# Fitting a helical minibinder to bovine CD5

This site on an SRCR domain of the bovine T-cell surface glycoprotein CD5 posed a mixed chemical problem. Leucines and aromatic rings lay among charged side chains and polar loops, so a binder had to cover nonpolar surface while leaving the neighbouring polar groups with either a partner or access to water.

Target sequence: MRLSGSGSRCQGRLEVSNGTEWYAVHSQSWGQLSLYQVAPRQFLKLCQELQCRDPLLLSSSRYFKEVQFQKLIICHGQLGSFSNCSLNRGRQVDSLALICL

Starting minibinder, 93 residues: SYARLRYHHRQFVRKAAALLEVAREAQREQPGNAPSDEEFEEEVRRIARAEAEAILDVLGSEEGVRALEDYMARGFVRLAKQGKSGEEIRRAA

At the start, binder helix 1 ran across target strand residues L56 and L57 and on to target Y63 and F64. The following binder loop met target R62, Y63 and K65, while helix 2 lay against target Y36, L57, R62 and Y63.

All structures and binding changes here were computed predictions, not measurements. Each variant was made from, and compared with, the best design so far, called the parent. Swaps always refer to binder residues.

## 1. E25K+Q30W+E43A

Basically, E25K+Q30W+E43A pushed predicted binding upward. On helix 1, E25 had only grazed the target, whereas K25 donated a hydrogen bond to the backbone of target S6. In the loop, W30 kept the glutamine's contact with target K65 and added target F64, a suitable partner for a broad indole ring. On helix 2, A43 still touched target Y36 but gave up the glutamate's packing and hydrogen bond with target Y63.

Elsewhere, binder R14 gained a salt bridge to target D54, binder K15 reached target P40, and binder L19 reached target Y36. The wider coverage may have outweighed the lost hydrogen bond, though no single swap could be credited. All three were carried forward.

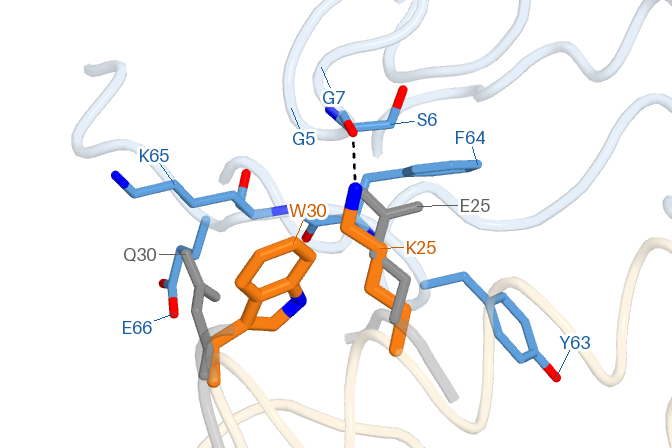
Q30W and E25K near target S6, F64 and K65, with old side chains in gray, new ones in orange and target residues in blue. Throughout, dashed lines are the polar contacts of just the one model drawn; the text counts only contacts that most of the models share.

## 2. L19A+N33T+A50Q

The L19A+N33T+A50Q variant was predicted to engage the target far less strongly than the parent did. On helix 1, L19 had spanned target Y36, L57 and Y63, but A19 made only a backbone hydrogen bond to Y36, and the binder sat differently. In the loop, T33 still hydrogen-bonded to target R62 but lost target E66. On helix 2, Q50 traded the alanine's packing against target Q37 for a faint contact with target V38. Losing the leucine's bulk plausibly unseated the binder, although that swap was not tested alone. The parent was kept.

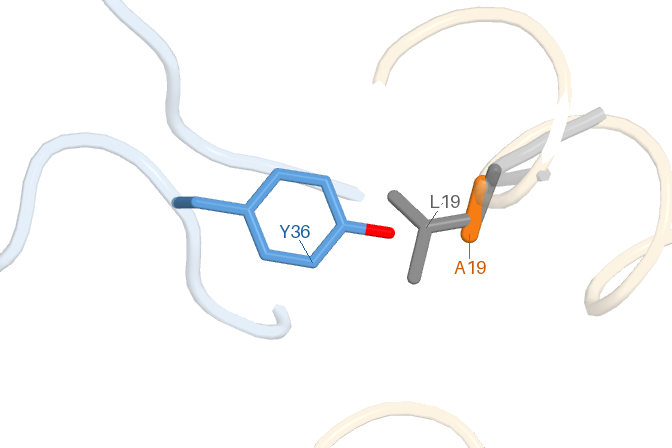
L19A near target Y36, with the old binder laid onto the variant's pose.

## 3. L19I+K25M+E39Y

L19I+K25M+E39Y appeared to impair modelled binding severely. The variant could not be placed reliably, so only the parent's contacts offered clues. Tyrosine lacked the charge behind the salt bridge from E39, on helix 2, to target R62. Methionine could not replace the lysine's hydrogen bond to target S6, and isoleucine moved the branch point of a closely packed side chain. None was retained.

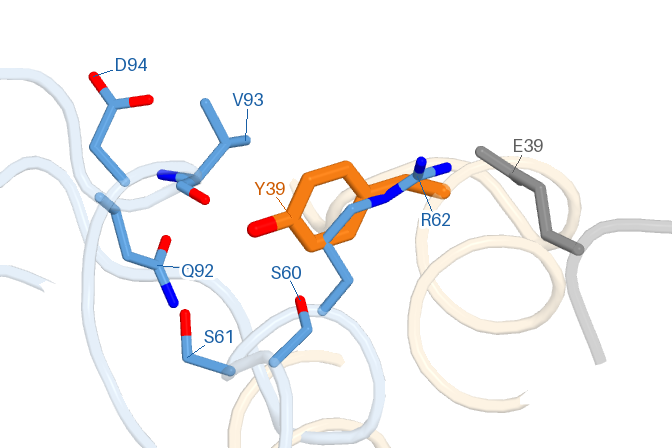
E39Y near target S60, S61 and R62, with the variant laid onto the parent's pose.

## 4. A3F+H9Y

A3F+H9Y moved computed binding upward. Neither helix 1 position held a steady contact with the target before or after, so the contacts did not explain the gain. The salt bridge from binder R14 to target D54 even disappeared, suggesting that it was dispensable. This variant became the parent.

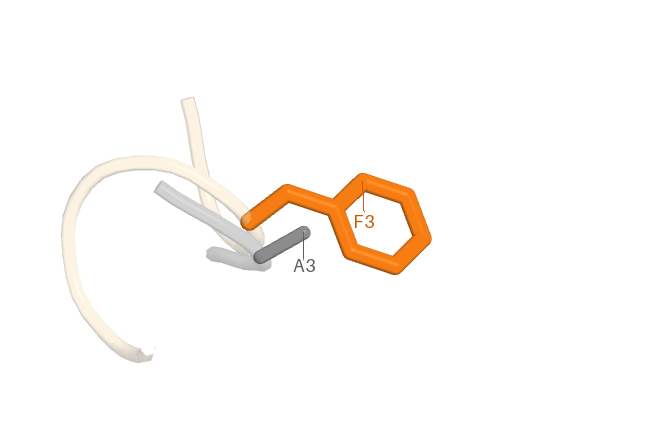
A3F, with no target residue close enough to draw.

## 5. Y2F+Y71F

The Y2F+Y71F variant was expected to hold the target much less strongly than the parent did. Each swap removed a hydroxyl, on helix 1 and helix 3 respectively, at a position with no lasting target contact in either design. Binder N33 lost its backbone hydrogen bond to target R62, but how the swaps led to that, or to so large a drop, was unclear. The pair was discarded.

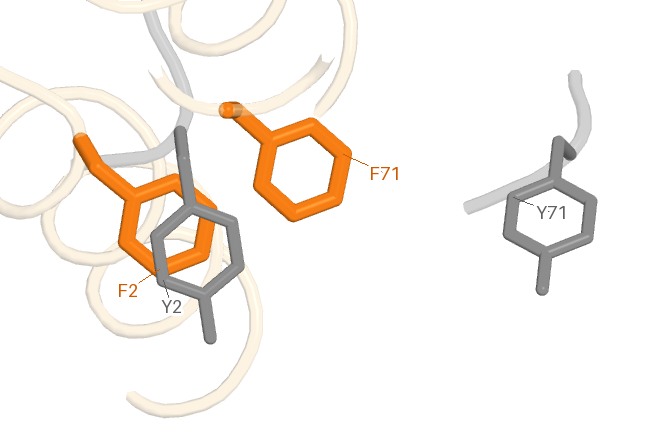
Y2F and Y71F, with no target residue within drawing range.

## 6. R14V+K25Q+N33H

R14V+K25Q+N33H appeared to weaken predicted binding greatly. Locally, the contacts looked favorable: V14 settled against target L56, Q25 kept the hydrogen bond to the target S6 backbone, and H33 added one to target E66. However, binder K15 lost target P40, and binder R46 lost its backbone hydrogen bond to target Q37. The local gains may have cost the binder its fit along that stretch of the target. The parent stayed.

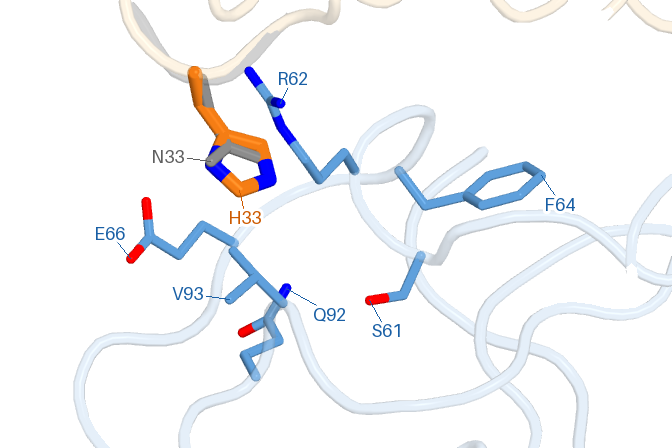
N33H near target R62, F64 and E66.

## 7. V22M+P35Y+E39D

V22M+P35Y+E39D drove predicted binding sharply downward and left no dependable pose. In the parent, V22 on helix 1 fitted against target Y63 and F64, while P35 in the loop rested on target R62 and Y63. Larger side chains may have crowded this patch, and removing proline may have loosened the loop. Aspartate kept the negative charge at binder position 39 but had less reach toward target R62. The swaps were dropped.

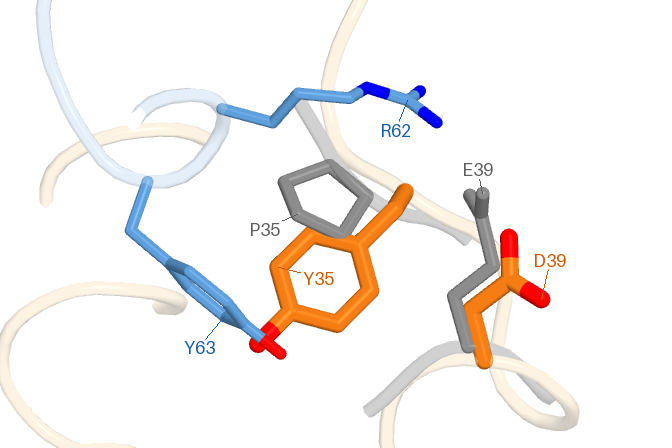
P35Y and E39D near target R62 and Y63, with the variant superimposed on the parent's pose.

## 8. P35V+R46L+I47W

The P35V+R46L+I47W variant was modelled as engaging the target far less strongly than the parent did, and its placement was uncertain. On helix 2, R46 had packed against target Y36 and Q37 and hydrogen-bonded to the backbone of target L35, a bond no leucine side chain could make. Binder I47 had fitted against target Y36 and L57, where tryptophan may have been too large. The loop proline was also gone, so the cause remained open. The parent was unchanged.

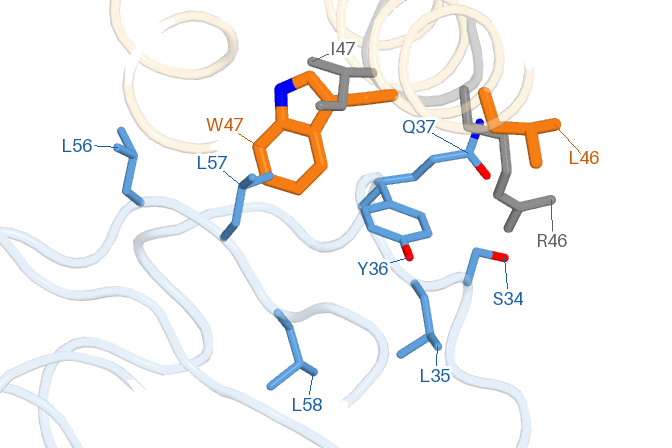
R46L and I47W near target L35, Y36, Q37 and L57, with the variant laid onto the parent's pose.

## 9. L19W+A26L+W30Y

L19W+A26L+W30Y appeared to impair computed binding. W19 kept target L57 and gained target I99, but lost target Y36 and Y63. Further along helix 1, L26 added target F64 to the alanine's contact with Y63. Y30 kept target K65 but left F64 for G5 and S6, hydrogen-bonding to the G5 backbone.

The binder shifted: its K15 lost target P40 and L57, its V22 exchanged target Y63 for Q11 and I99, and its E39 gained a hydrogen bond to target Y63. Extra bulk on helix 1 may have pushed it into a poorer fit. The variant was set aside.

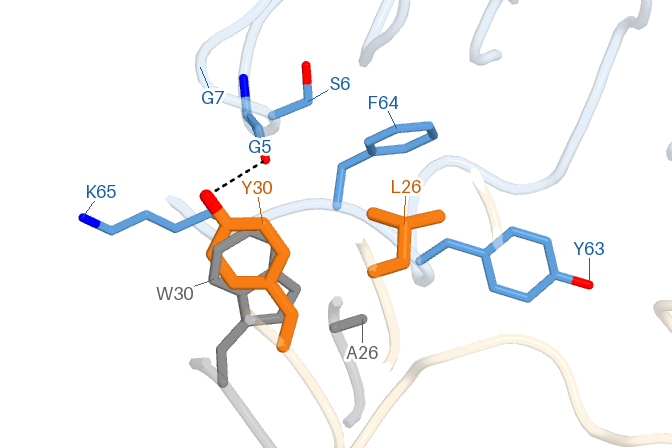
W30Y and A26L near target G5, S6, Y63, F64 and K65.

## 10. L19I+E39D+F40W

L19I+E39D+F40W sent expected binding steeply downward, with no trustworthy pose. On helix 2, F40 had only brushed target Y63, and nothing showed whether tryptophan could do more. L19I and E39D had each appeared in an earlier large loss, hinting that the leucine's shape and the glutamate's length mattered, though neither was isolated. The parent remained.

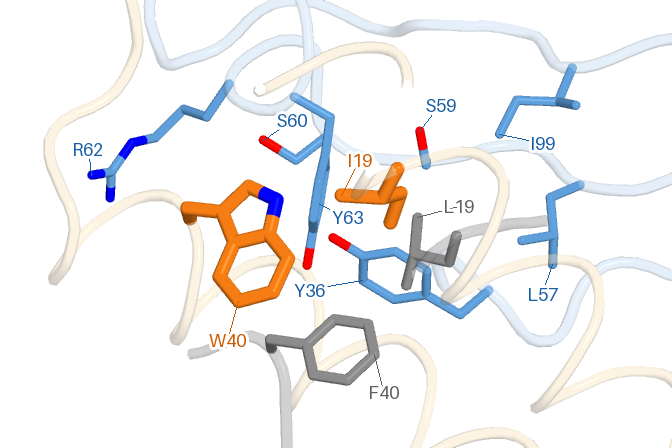
L19I and F40W near target Y36, L57 and Y63, with the variant placed in the parent's pose.

## 11. L19Y+V22K+W30G

The L19Y+V22K+W30G variant was predicted to bind far less strongly than the parent did. The original residues had together covered target Y36, L57, Y63, F64 and K65. None of their replacements held a steady contact, and the binder adopted another pose. Adding a hydroxyl and a charge to a largely nonpolar face, while deleting the indole, probably spoiled the match. Nothing was carried forward.

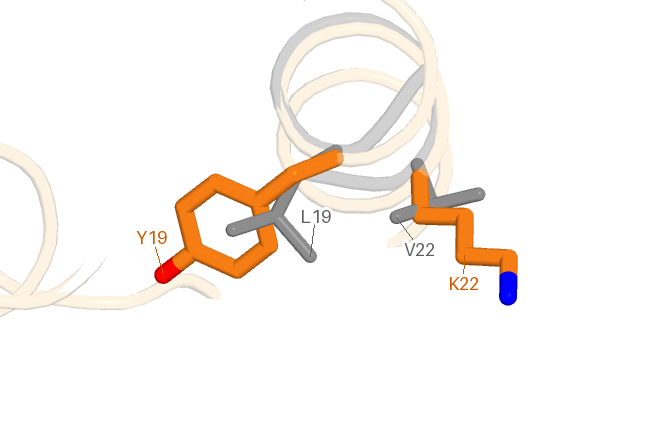
L19Y and V22K, with the old binder laid onto the variant's pose and no target residue near enough to draw.

## 12. W30L+E39T+R46M

W30L+E39T+R46M appeared to damage modelled binding badly, and no reliable complex emerged. The swaps removed the ring beside target F64, the charge facing target R62 and the hydrogen-bond donor to the target L35 backbone. The replacements could offer some packing, but probably not enough to make up for those interactions. The parent was retained.

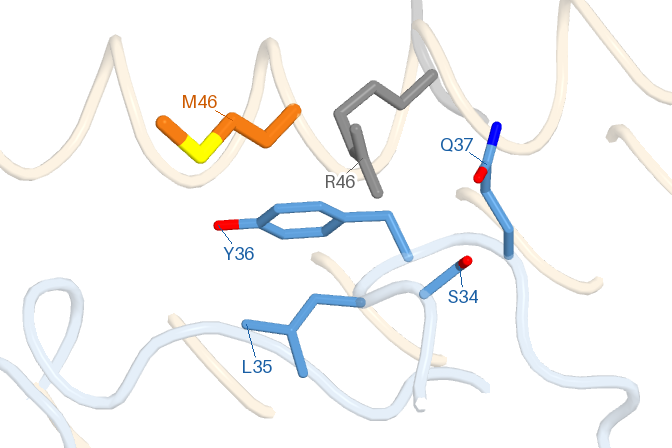
R46M near target S34, L35, Y36 and Q37, with the variant laid onto the parent's pose.

## 13. V22A+P35F

Basically, V22A+P35F pushed predicted binding far downward, leaving the binder's position unresolved. Alanine offered less surface than valine to target Y63 and F64, while phenylalanine replaced the compact, rigid proline beside target R62 and Y63. Both original residues had touched target Y63, so disturbed packing around that ring was a reasonable inference. Neither swap was kept.

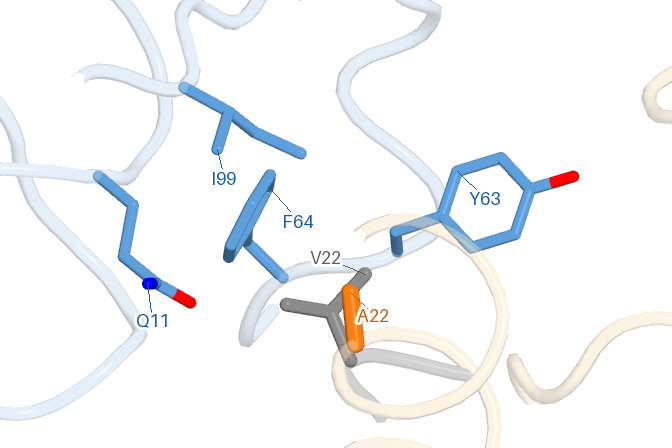
V22A near target Q11, Y63, F64 and I99, with the variant superimposed on the parent's pose.

## 14. Y2F+L56K+A92L

The Y2F+L56K+A92L variant was computed to engage the target more strongly than the parent did. These positions, on binder helices 1, 2 and 4, had no persistent target contact before or after. The salt bridge from binder R14 to target D54 returned, but variant 4 had improved while losing it, so it was at best a partial explanation. Y2F had also been in variant 5, which made Y71F the likelier culprit there without proving it. This variant became the parent.

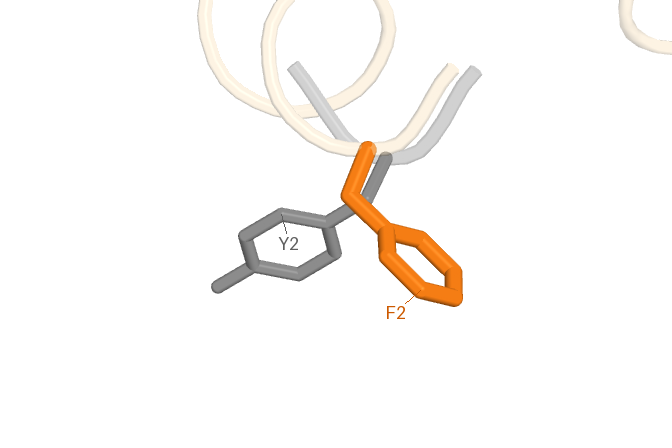
Y2F, with no target residue close enough to show.

## 15. W30N+A34G

W30N+A34G appeared to reduce predicted binding. Where W30 had lain against target F64 and K65, N30 only skimmed K65. Loop position 34 had just a marginal contact with target R62 as either residue. Binder K15 lost target P40 and L57, binder L19 exchanged target Y36 for L58, and binder V22 gained target I99. A less bulky, more flexible loop may have let helix 1 settle less well. The parent stood.

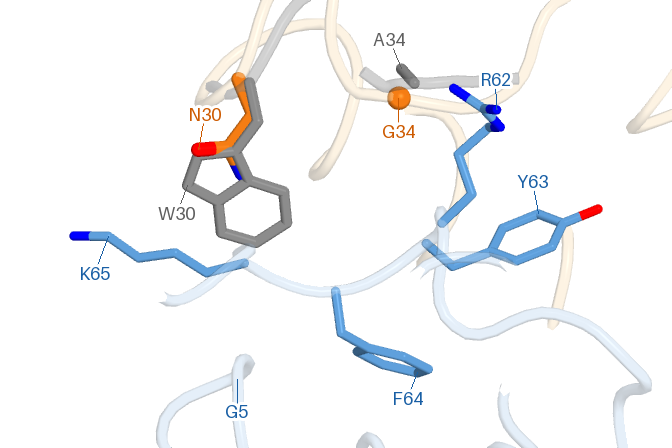
W30N and A34G near target R62, F64 and K65.

## 16. N33S+E39F+R49Q

N33S+E39F+R49Q pulled modelled binding a long way down, and no credible pose was found. N33 had made a backbone hydrogen bond to target R62 and packed against target E66, while R49 on helix 2 had scarcely reached target Q37. Phenylalanine could not preserve the salt bridge from binder E39 to target R62. That loss was a likely contributor, since every variant replacing E39 lacked a reliable pose. The swaps were not adopted.

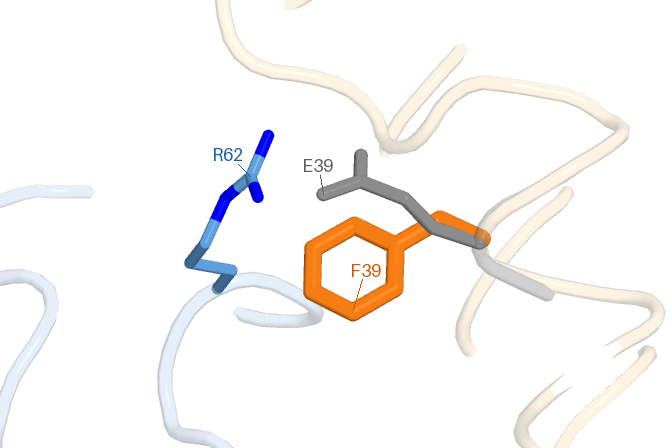
E39F near target R62, with the variant laid onto the parent's pose.

## The final design

Variant 14 was the best overall, with far better predicted binding than the start and a confidently modelled interface. It carried Y2F+A3F+H9Y+E25K+Q30W+E43A+L56K+A92L.

Final sequence: SFFRLRYHYRQFVRKAAALLEVARKAQREWPGNAPSDEEFEEAVRRIARAEAEAIKDVLGSEEGVRALEDYMARGFVRLAKQGKSGEEIRRLA

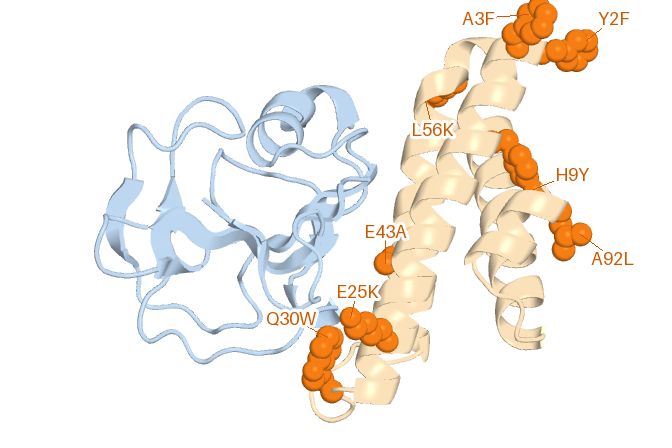
The final complex, with the target in pale blue, the binder in pale orange and side chains that differ from the start as orange spheres.

## What this target wanted from a binder

The predictions favored a compact nonpolar face around target Y63 and the nearby Y36, L57 and F64. On the binder, this meant leucine at 19, valine at 22, alanines at 23, 26 and 43, proline at 35 and isoleucine at 47. A broad tryptophan at 30 covered target F64 and K65, and the long side chain of binder K15 lay across target P40, L56 and L57.

Around that face, the predictions favored polar residues with suitable reach. Binder E39 paired with target R62, binder N33 met target R62 and E66, binder R46 hydrogen-bonded to target L35 and Q37, and binder K25 reached the target S6 backbone. The salt bridge from binder R14 to target D54 seemed optional.

The predictions argued against reshaping binder L19 or V22, replacing P35, shrinking W30, shortening or neutralizing E39, and making R46 nonpolar. Because swaps always came in groups, these preferences were inferred from recurring patterns. New local contacts did not guarantee better predicted binding, and swaps away from the interface moved it in both directions for reasons the contacts did not reveal.